Designing an antibody Fv against a cupin barrel protein

The target is a Cupin 2 conserved barrel domain-containing protein from an Actinomycetes bacterium, and the sequence here may be one domain of it. The binding site lies mostly on β-strands, with several loops adjoining them.

Target sequence: MSISHVKPENIELIREDSNNLSFRQLANFNSHGADVSLTWVEINGAHRSLVTNKSTRVYYLLEGSFVFNIFPEDEILASAGDIVVIPRSQEYSFLGSGKYLVINGPAFQEGDDIYQP

Starting Fv: VH: DVQLQESGPSLVKPSQTLSLTCSVTGDSITIGFWSWIRKFPGNRLEYMGYVLYSGRTSYNPSLKSRISITRDTSKNQYYLDLNSVTTEDTATYYCANSVRGYWGQGTLVTVSA VL: DIVLTQSPATLSVTPGNSVSLSCRASQSVDIFLHWYQQKSHESPRLLIKYASRRVSGIPSRFRGRGRGTRFRLSINSVETEDFGMYFCQQLFRLPSTFGGGTKLEIK

Predicted starting complex, target first:
């Protein structure tokens, strides 16, 4: 691992229509190793229900309004400046209009998100 | 308790702008999605769009060129402007936070010459 | 746009009997489906959010279930106060959309 300076504008914006979002992987497993990942996201709509089985996930909300549904019956209303921490094995979903950072410890890898059928 | 109340004209002439106000009490519009929804004769509901506290909006594409939703957080109010109305815009207009289940009582707006 | 198709359009029932109302989405909305009741001359009343979460104060005879494209609202032992219109709404993708409604009426 080495010191790096990441400029978000140089990172590819990827659309993920299945979750109504676009994202930039600012620091990920391949670029910065297994300890942590950081992803910038813009969302307008709902993110499908999911569980992460490998990482704690931290949502730092940059802009907008969000409603997190914490299974089975909890709801968190959140806005810019708020932080929502989702532990491993917790099923959740959310509806949002805005931008956030999501931080995973350990780093996100493909397959970490388990979607409900 | 949270209450939403629509106010504005009940009659608008074709080609004019329909302007409505939603006054919110019991909660702050600085959190959540603040929407306009209308119900046509025949019970069809149409989601028109929403505004956030920041001024960020999202509109039904069918209304995109005609609709504007704005807010004034200091008055705890948000607003609908629908330009160039026709008789097909005759409907009951609701302000709503449908994510949380808050709805105003609705106001009938008739578009007629 | 995601189209929601509600069936039946009208459902006649004797109080005390149970009913089930259907809402089908043209594409997956995950759990992001709300159910409303609307009686004549009243505002819509949110009954169920996120497919299955009954809103506080809503009687336990109302139950929602489903995920993805197929959703049902059940009313066990219908009471006279339950008659009216029922709508589903998807909040998964903008523009948000509503079903055409089911009218629940006395037999």

Heavy-chain residues carry the prefix H:, light-chain residues L:, and target residues none. Numbering runs sequentially along each chain and follows no antibody scheme. No experiment stands behind the structures or binding outcomes; all are computed predictions.

In the starting model, the heavy chain covers strand residues G64, S65, V67, L77 and L95 to S97, with polar links to E42 and N44. The light chain meets N20, A46, R48 and S49, along with the stretch from N69 to E75. Each design makes one substitution in the parent, meaning the best design so far, and is compared with it.

1. With H:Y53F, the binder may well bind the target much as before. This CDR-H2 tyrosine only grazes G64, S65, S79 and A80, and phenylalanine makes no lasting contact. Elsewhere, H:V99 comes away from V67. The hydroxyl appears to contribute little at this edge of the site, and the starting design remains the parent.

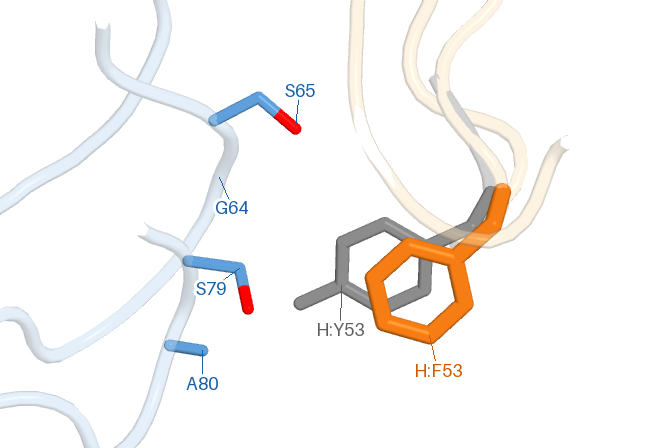
H:Y53F near G64, S65, S79 and A80, with the old side chain in gray, the new one in orange and target residues in blue. Throughout, dashed lines are the polar contacts of just the one model drawn; a bond that most other predictions lack is treated as absent in the text.

2. L:F92K is expected to weaken binding. In CDR-L3, the backbone of L:F92 hydrogen-bonds to N20 and to the backbone of A46, and the residue rests against A46 and R48. Lysine keeps the backbone bonds and adds hydrogen bonds to the backbones of S18 and A46, but loses R48. The new bonds apparently cannot replace that packing, and the substitution is dropped.

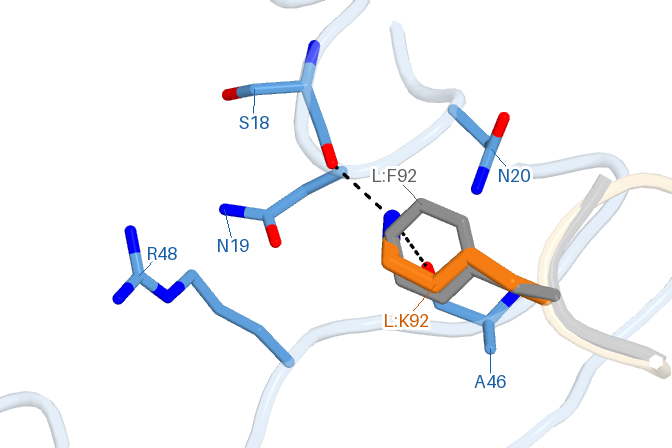
L:F92K with target residues S18, N19, N20, A46 and R48.

3. Predicted affinity following L:F92L turns out lower. Leucine preserves the backbone bonds and the A46 contact, yet it too loses R48. Meanwhile, L:R53 replaces L:Y50 as hydrogen-bond partner of N69. Since leucine is neutral, charge repulsion cannot be the common explanation at this position. The parent keeps its phenylalanine.

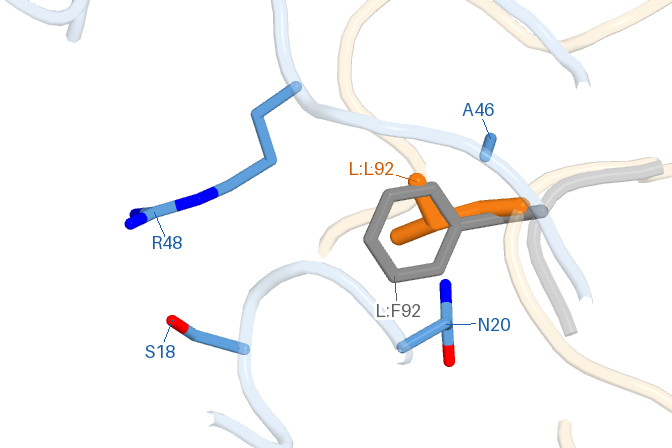
L:F92L with target residues S18, N20, A46 and R48.

4. With H:F33Q, the binder is predicted to bind far less avidly. The parent's CDR-H1 phenylalanine lies across S65, L95, G96 and S97. Glycine and serine leave a strand surface exposed, which plausibly suits a flat ring better than a flexible, polar amide. The variant cannot be placed reliably on the target, so its contacts are unknown. It is set aside.

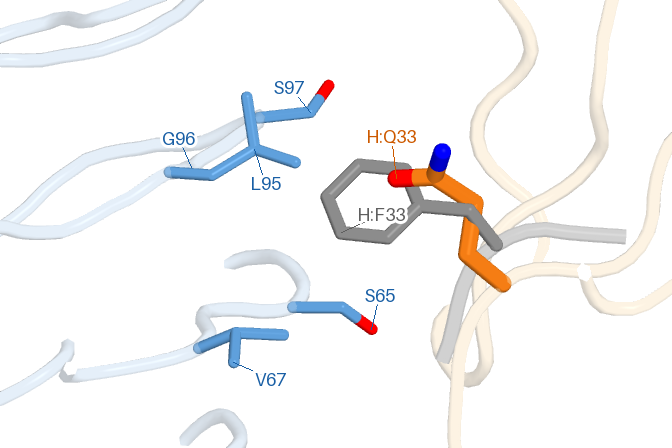
H:F33Q laid onto the parent's pose, beside S65, V67, L95, G96 and S97.

5. L:D30T is expected to leave binding about as it is. The CDR-L1 aspartate touches R48 and S49 and hydrogen-bonds to S49, whereas threonine retains only the R48 contact. Among other shifts, L:R67 trades its E91 salt bridge for a hydrogen bond to the P117 backbone, and the H:G32 backbone bonds to S65. Gains may offset losses, or the S49 bonds may be worth little. The parent stands.

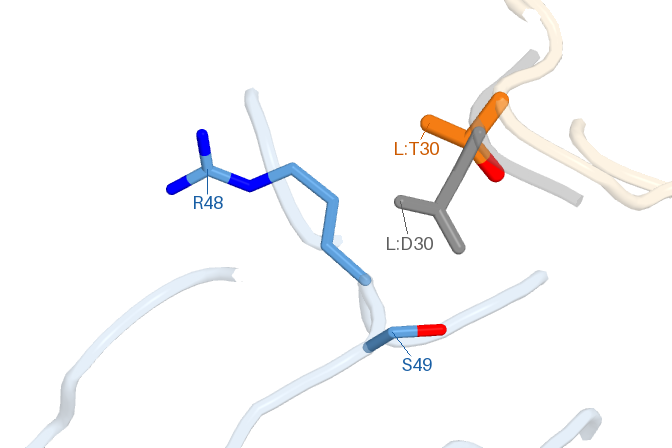
L:D30T with target residues R48 and S49.

6. Computed affinity following H:L52A turns out much lower. This CDR-H2 leucine sits against G64, S65 and S97, sharing part of its patch with H:F33. The alanine variant yields no trustworthy bound arrangement, but a methyl group is probably too short to cover that surface. Leucine stays.

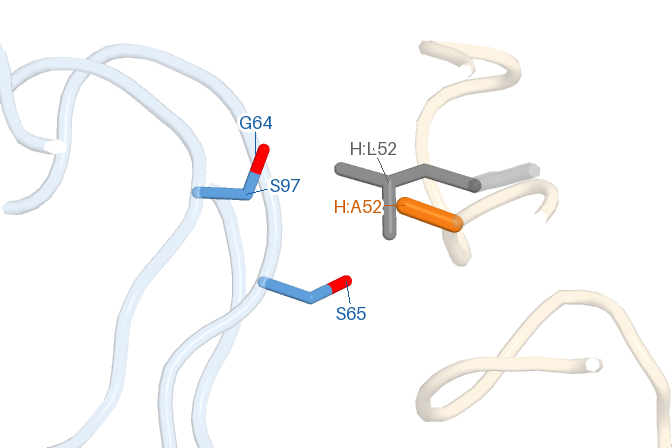
H:L52A laid onto the parent's pose, beside G64, S65 and S97.

7. With L:R53M, the modelled binder holds the target about as well as before. In CDR-L2, arginine lies along E73 and hydrogen-bonds to the backbones of P72 and D74. Methionine keeps the E73 packing without those bonds, and L:Y50 loses its bond to N69. This suggests that a long, uncharged side chain can serve here, although it does not displace the parent.

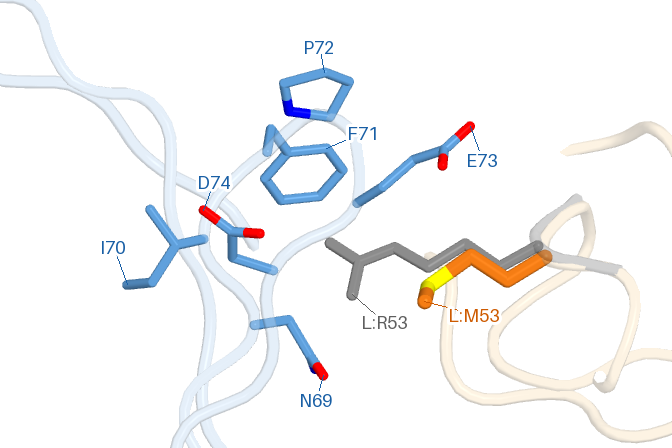
L:R53M beside the target segment from N69 to D74.

8. H:F33S is expected to weaken binding greatly. Serine is much too small to span the surface that phenylalanine covers at S65 and L95 to S97, and the variant has no dependable placement. With both a short and a longer polar replacement faring badly, the likely requirement is a broad nonpolar face. H:F33 is retained.

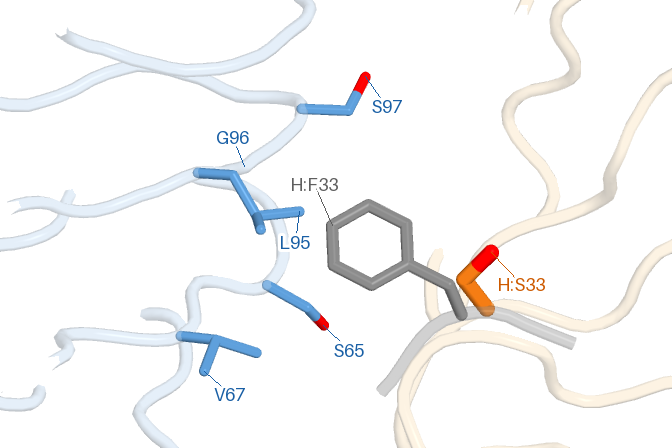
H:F33S with target residues S65, V67, L95, G96 and S97.

9. Predicted affinity following H:Y53W is essentially unchanged. Where tyrosine brushes the edge of the site, the larger tryptophan finds no stable partner. The contact of H:V99 with V67 and the bond from L:Y50 to N69 also lapse. The aromatic residues tried here seem interchangeable, and the parent keeps tyrosine.

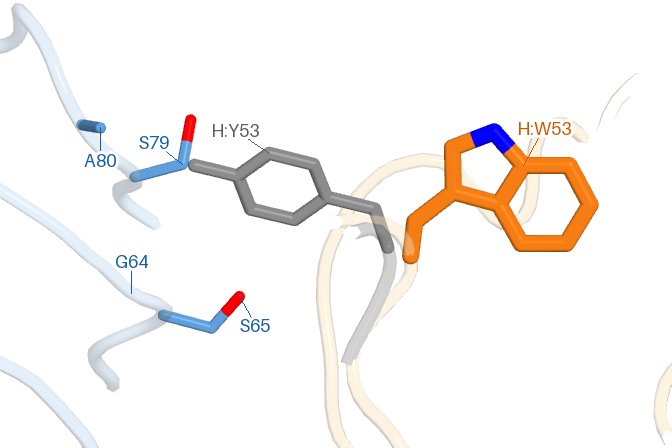
H:Y53W with target residues G64, S65, S79 and A80.

10. With L:F92I, the binder is predicted to bind less avidly. Isoleucine maintains the backbone bonds and A46 packing but misses R48, and the L:Y50 bond to N69 disappears. Loss of R48 is common to all three replacements. Aromatic rings pair well with arginine through stacking and cation–π interactions, which may explain the preference for phenylalanine. The parent is unchanged.

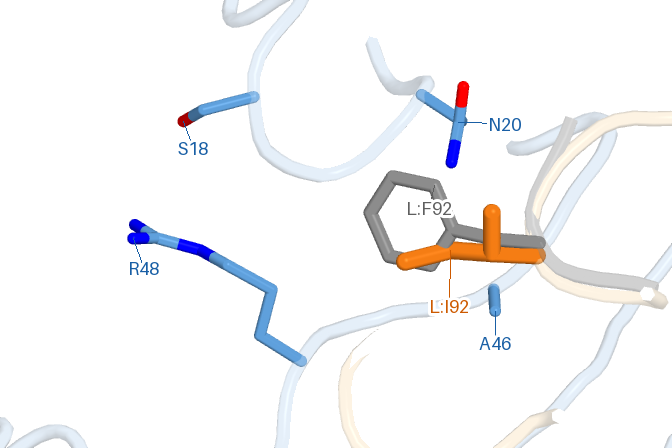
L:F92I with target residues S18, N20, A46 and R48.

11. H:G32Y is expected to make little difference to binding. The CDR-H1 glycine scarcely reaches S65, while tyrosine presses against S65 and V67, and H:Y53 gains contact with E63, S97 and G98. However, H:F33 gives up S65, L95 and G96. The new packing seems to compensate for the old without adding to it, and the substitution is not carried forward.

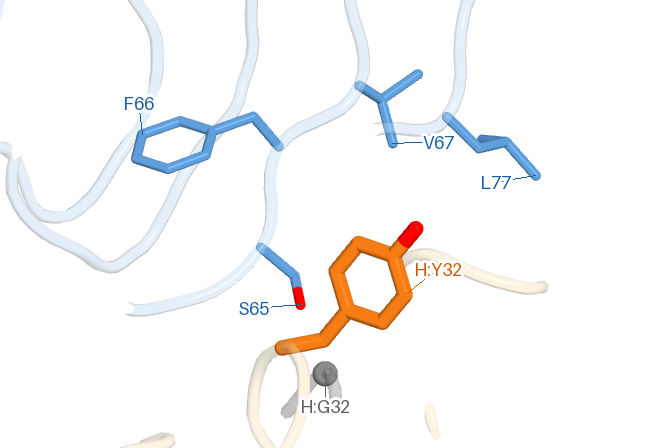
H:G32Y beside S65, F66, V67 and L77, with the parent laid onto the new pose.

12. Computed affinity following H:S58Y turns out higher. The CDR-H2 serine only skims N44, and tyrosine has no persistent target contact. Around it, the hydrogen bond to N44 passes from H:Y50 to H:R56, and L:Y50 loses its bond to N69. The ring may act by positioning its neighbours, but the contacts do not clearly explain the gain. This design becomes the parent.

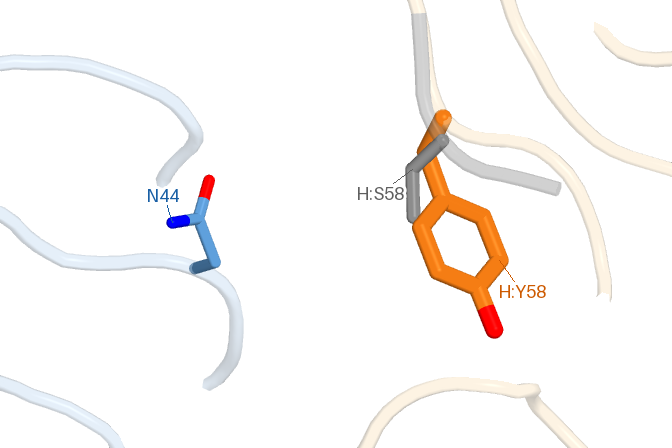
H:S58Y with target residue N44.

13. With H:L52T, the modelled binder holds the target less avidly. Leucine in the new parent fits against G64 and S65, whereas threonine makes only a glancing contact with S65. Together with the alanine result, this suggests that the position needs enough nonpolar length to reach the strand. Leucine is kept.

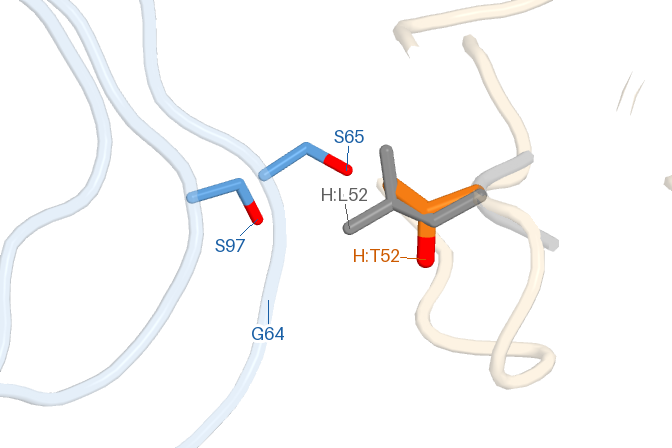
H:L52T with target residues G64, S65 and S97.

14. H:R100Q is expected to improve binding. At this CDR-H3 position, arginine and glutamine both lean on L77, so the contacts alone do not account for the difference. One possibility is that a neutral amide costs less than a charged group to shield from water beside a leucine. The substitution joins H:S58Y in the new parent.

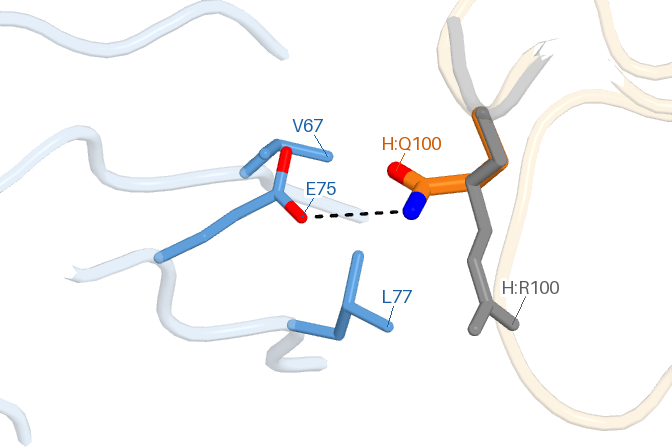
H:R100Q with target residues V67, E75 and L77.

15. Predicted affinity following L:I31L stays about the same. The CDR-L1 isoleucine lightly touches S49 and S93, while leucine settles against F71. Leucine and phenylalanine are compatible hydrophobic partners, but this added contact appears to bring no net benefit. The parent keeps isoleucine.

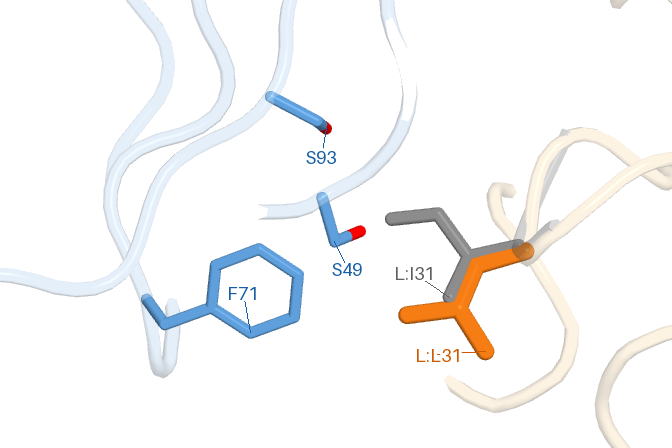
L:I31L with target residues S49, F71 and S93.

16. With L:R53S, the binder is predicted to bind far less avidly. Serine holds neither the E73 packing nor the bonds to the P72 and D74 backbones. The heavy chain loses contacts too: H:F33 with S65, H:L52 with G64, and H:R56 with N44. Losing the grip on this loop may unsettle the whole Fv. The parent stands.

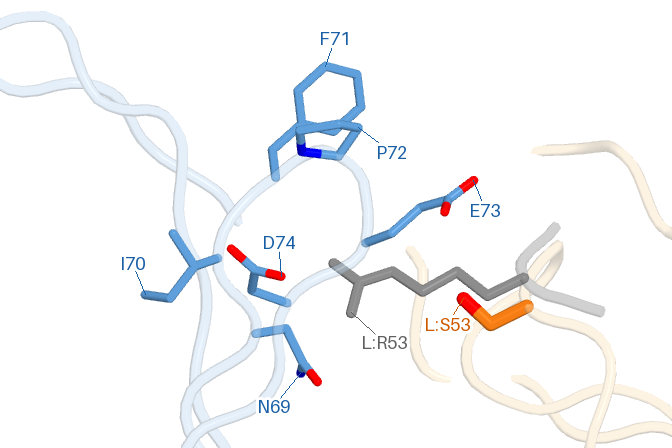
L:R53S beside the target segment from N69 to D74.

17. L:R53V is expected to weaken binding sharply. Valine merely grazes P72 in place of arginine's loop contacts. H:F33 loses L95 and H:R56 loses its bonds to N44 and S97, although H:Y50 regains N44 and L:I31 meets F71. Methionine was tolerated, albeit in an earlier parent, so reaching E73 probably matters more than charge or hydrophobicity alone. Arginine stays.

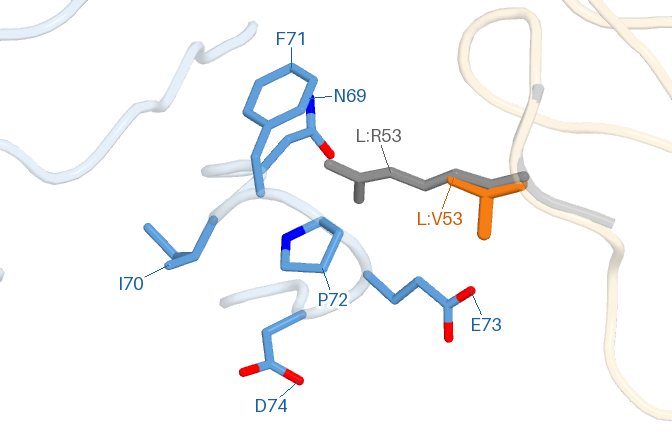
L:R53V beside the target segment from N69 to D74.

The best design overall is design 14, which carries H:S58Y and H:R100Q. It is predicted to bind far better than the starting Fv, and its interface is modelled with confidence.

Final Fv: VH: DVQLQESGPSLVKPSQTLSLTCSVTGDSITIGFWSWIRKFPGNRLEYMGYVLYSGRTYYNPSLKSRISITRDTSKNQYYLDLNSVTTEDTATYYCANSVQGYWGQGTLVTVSA VL: DIVLTQSPATLSVTPGNSVSLSCRASQSVDIFLHWYQQKSHESPRLLIKYASRRVSGIPSRFRGRGRGTRFRLSINSVETEDFGMYFCQQLFRLPSTFGGGTKLEIK

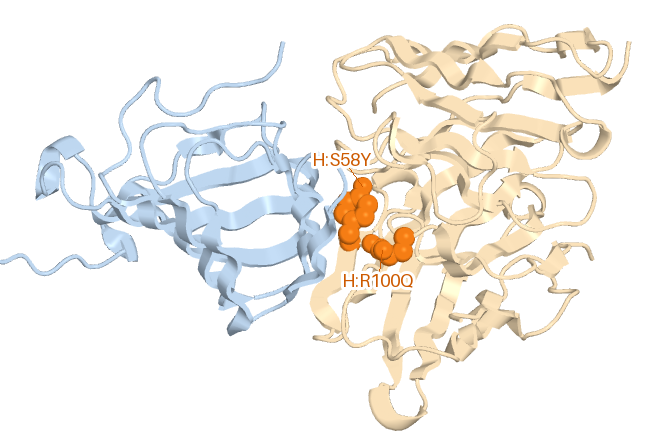
The whole final complex, with the target in pale blue, the binder in pale orange and the H:S58Y and H:R100Q side chains as orange spheres.

Against this target, the predictions favor a binder supported by four packing positions. The strand surface around S65 and S97 calls for an aromatic ring at H:33 and a leucine-sized nonpolar side chain at H:52. Phenylalanine is preferred at L:92, where it meets both A46 and R48. At L:53, the side chain should be long enough to lie against E73, as arginine and methionine are.

Around these supports, the predictions favor tyrosine at H:58, perhaps for an indirect effect, and glutamine over arginine at H:100, beside L77. The substitutions tried at H:32, H:53, L:30 and L:31 are tolerated without benefit. The choices to avoid are polar replacements for the H:33 ring, short side chains at H:52 or L:53, and nonaromatic residues at L:92, even when they add hydrogen bonds.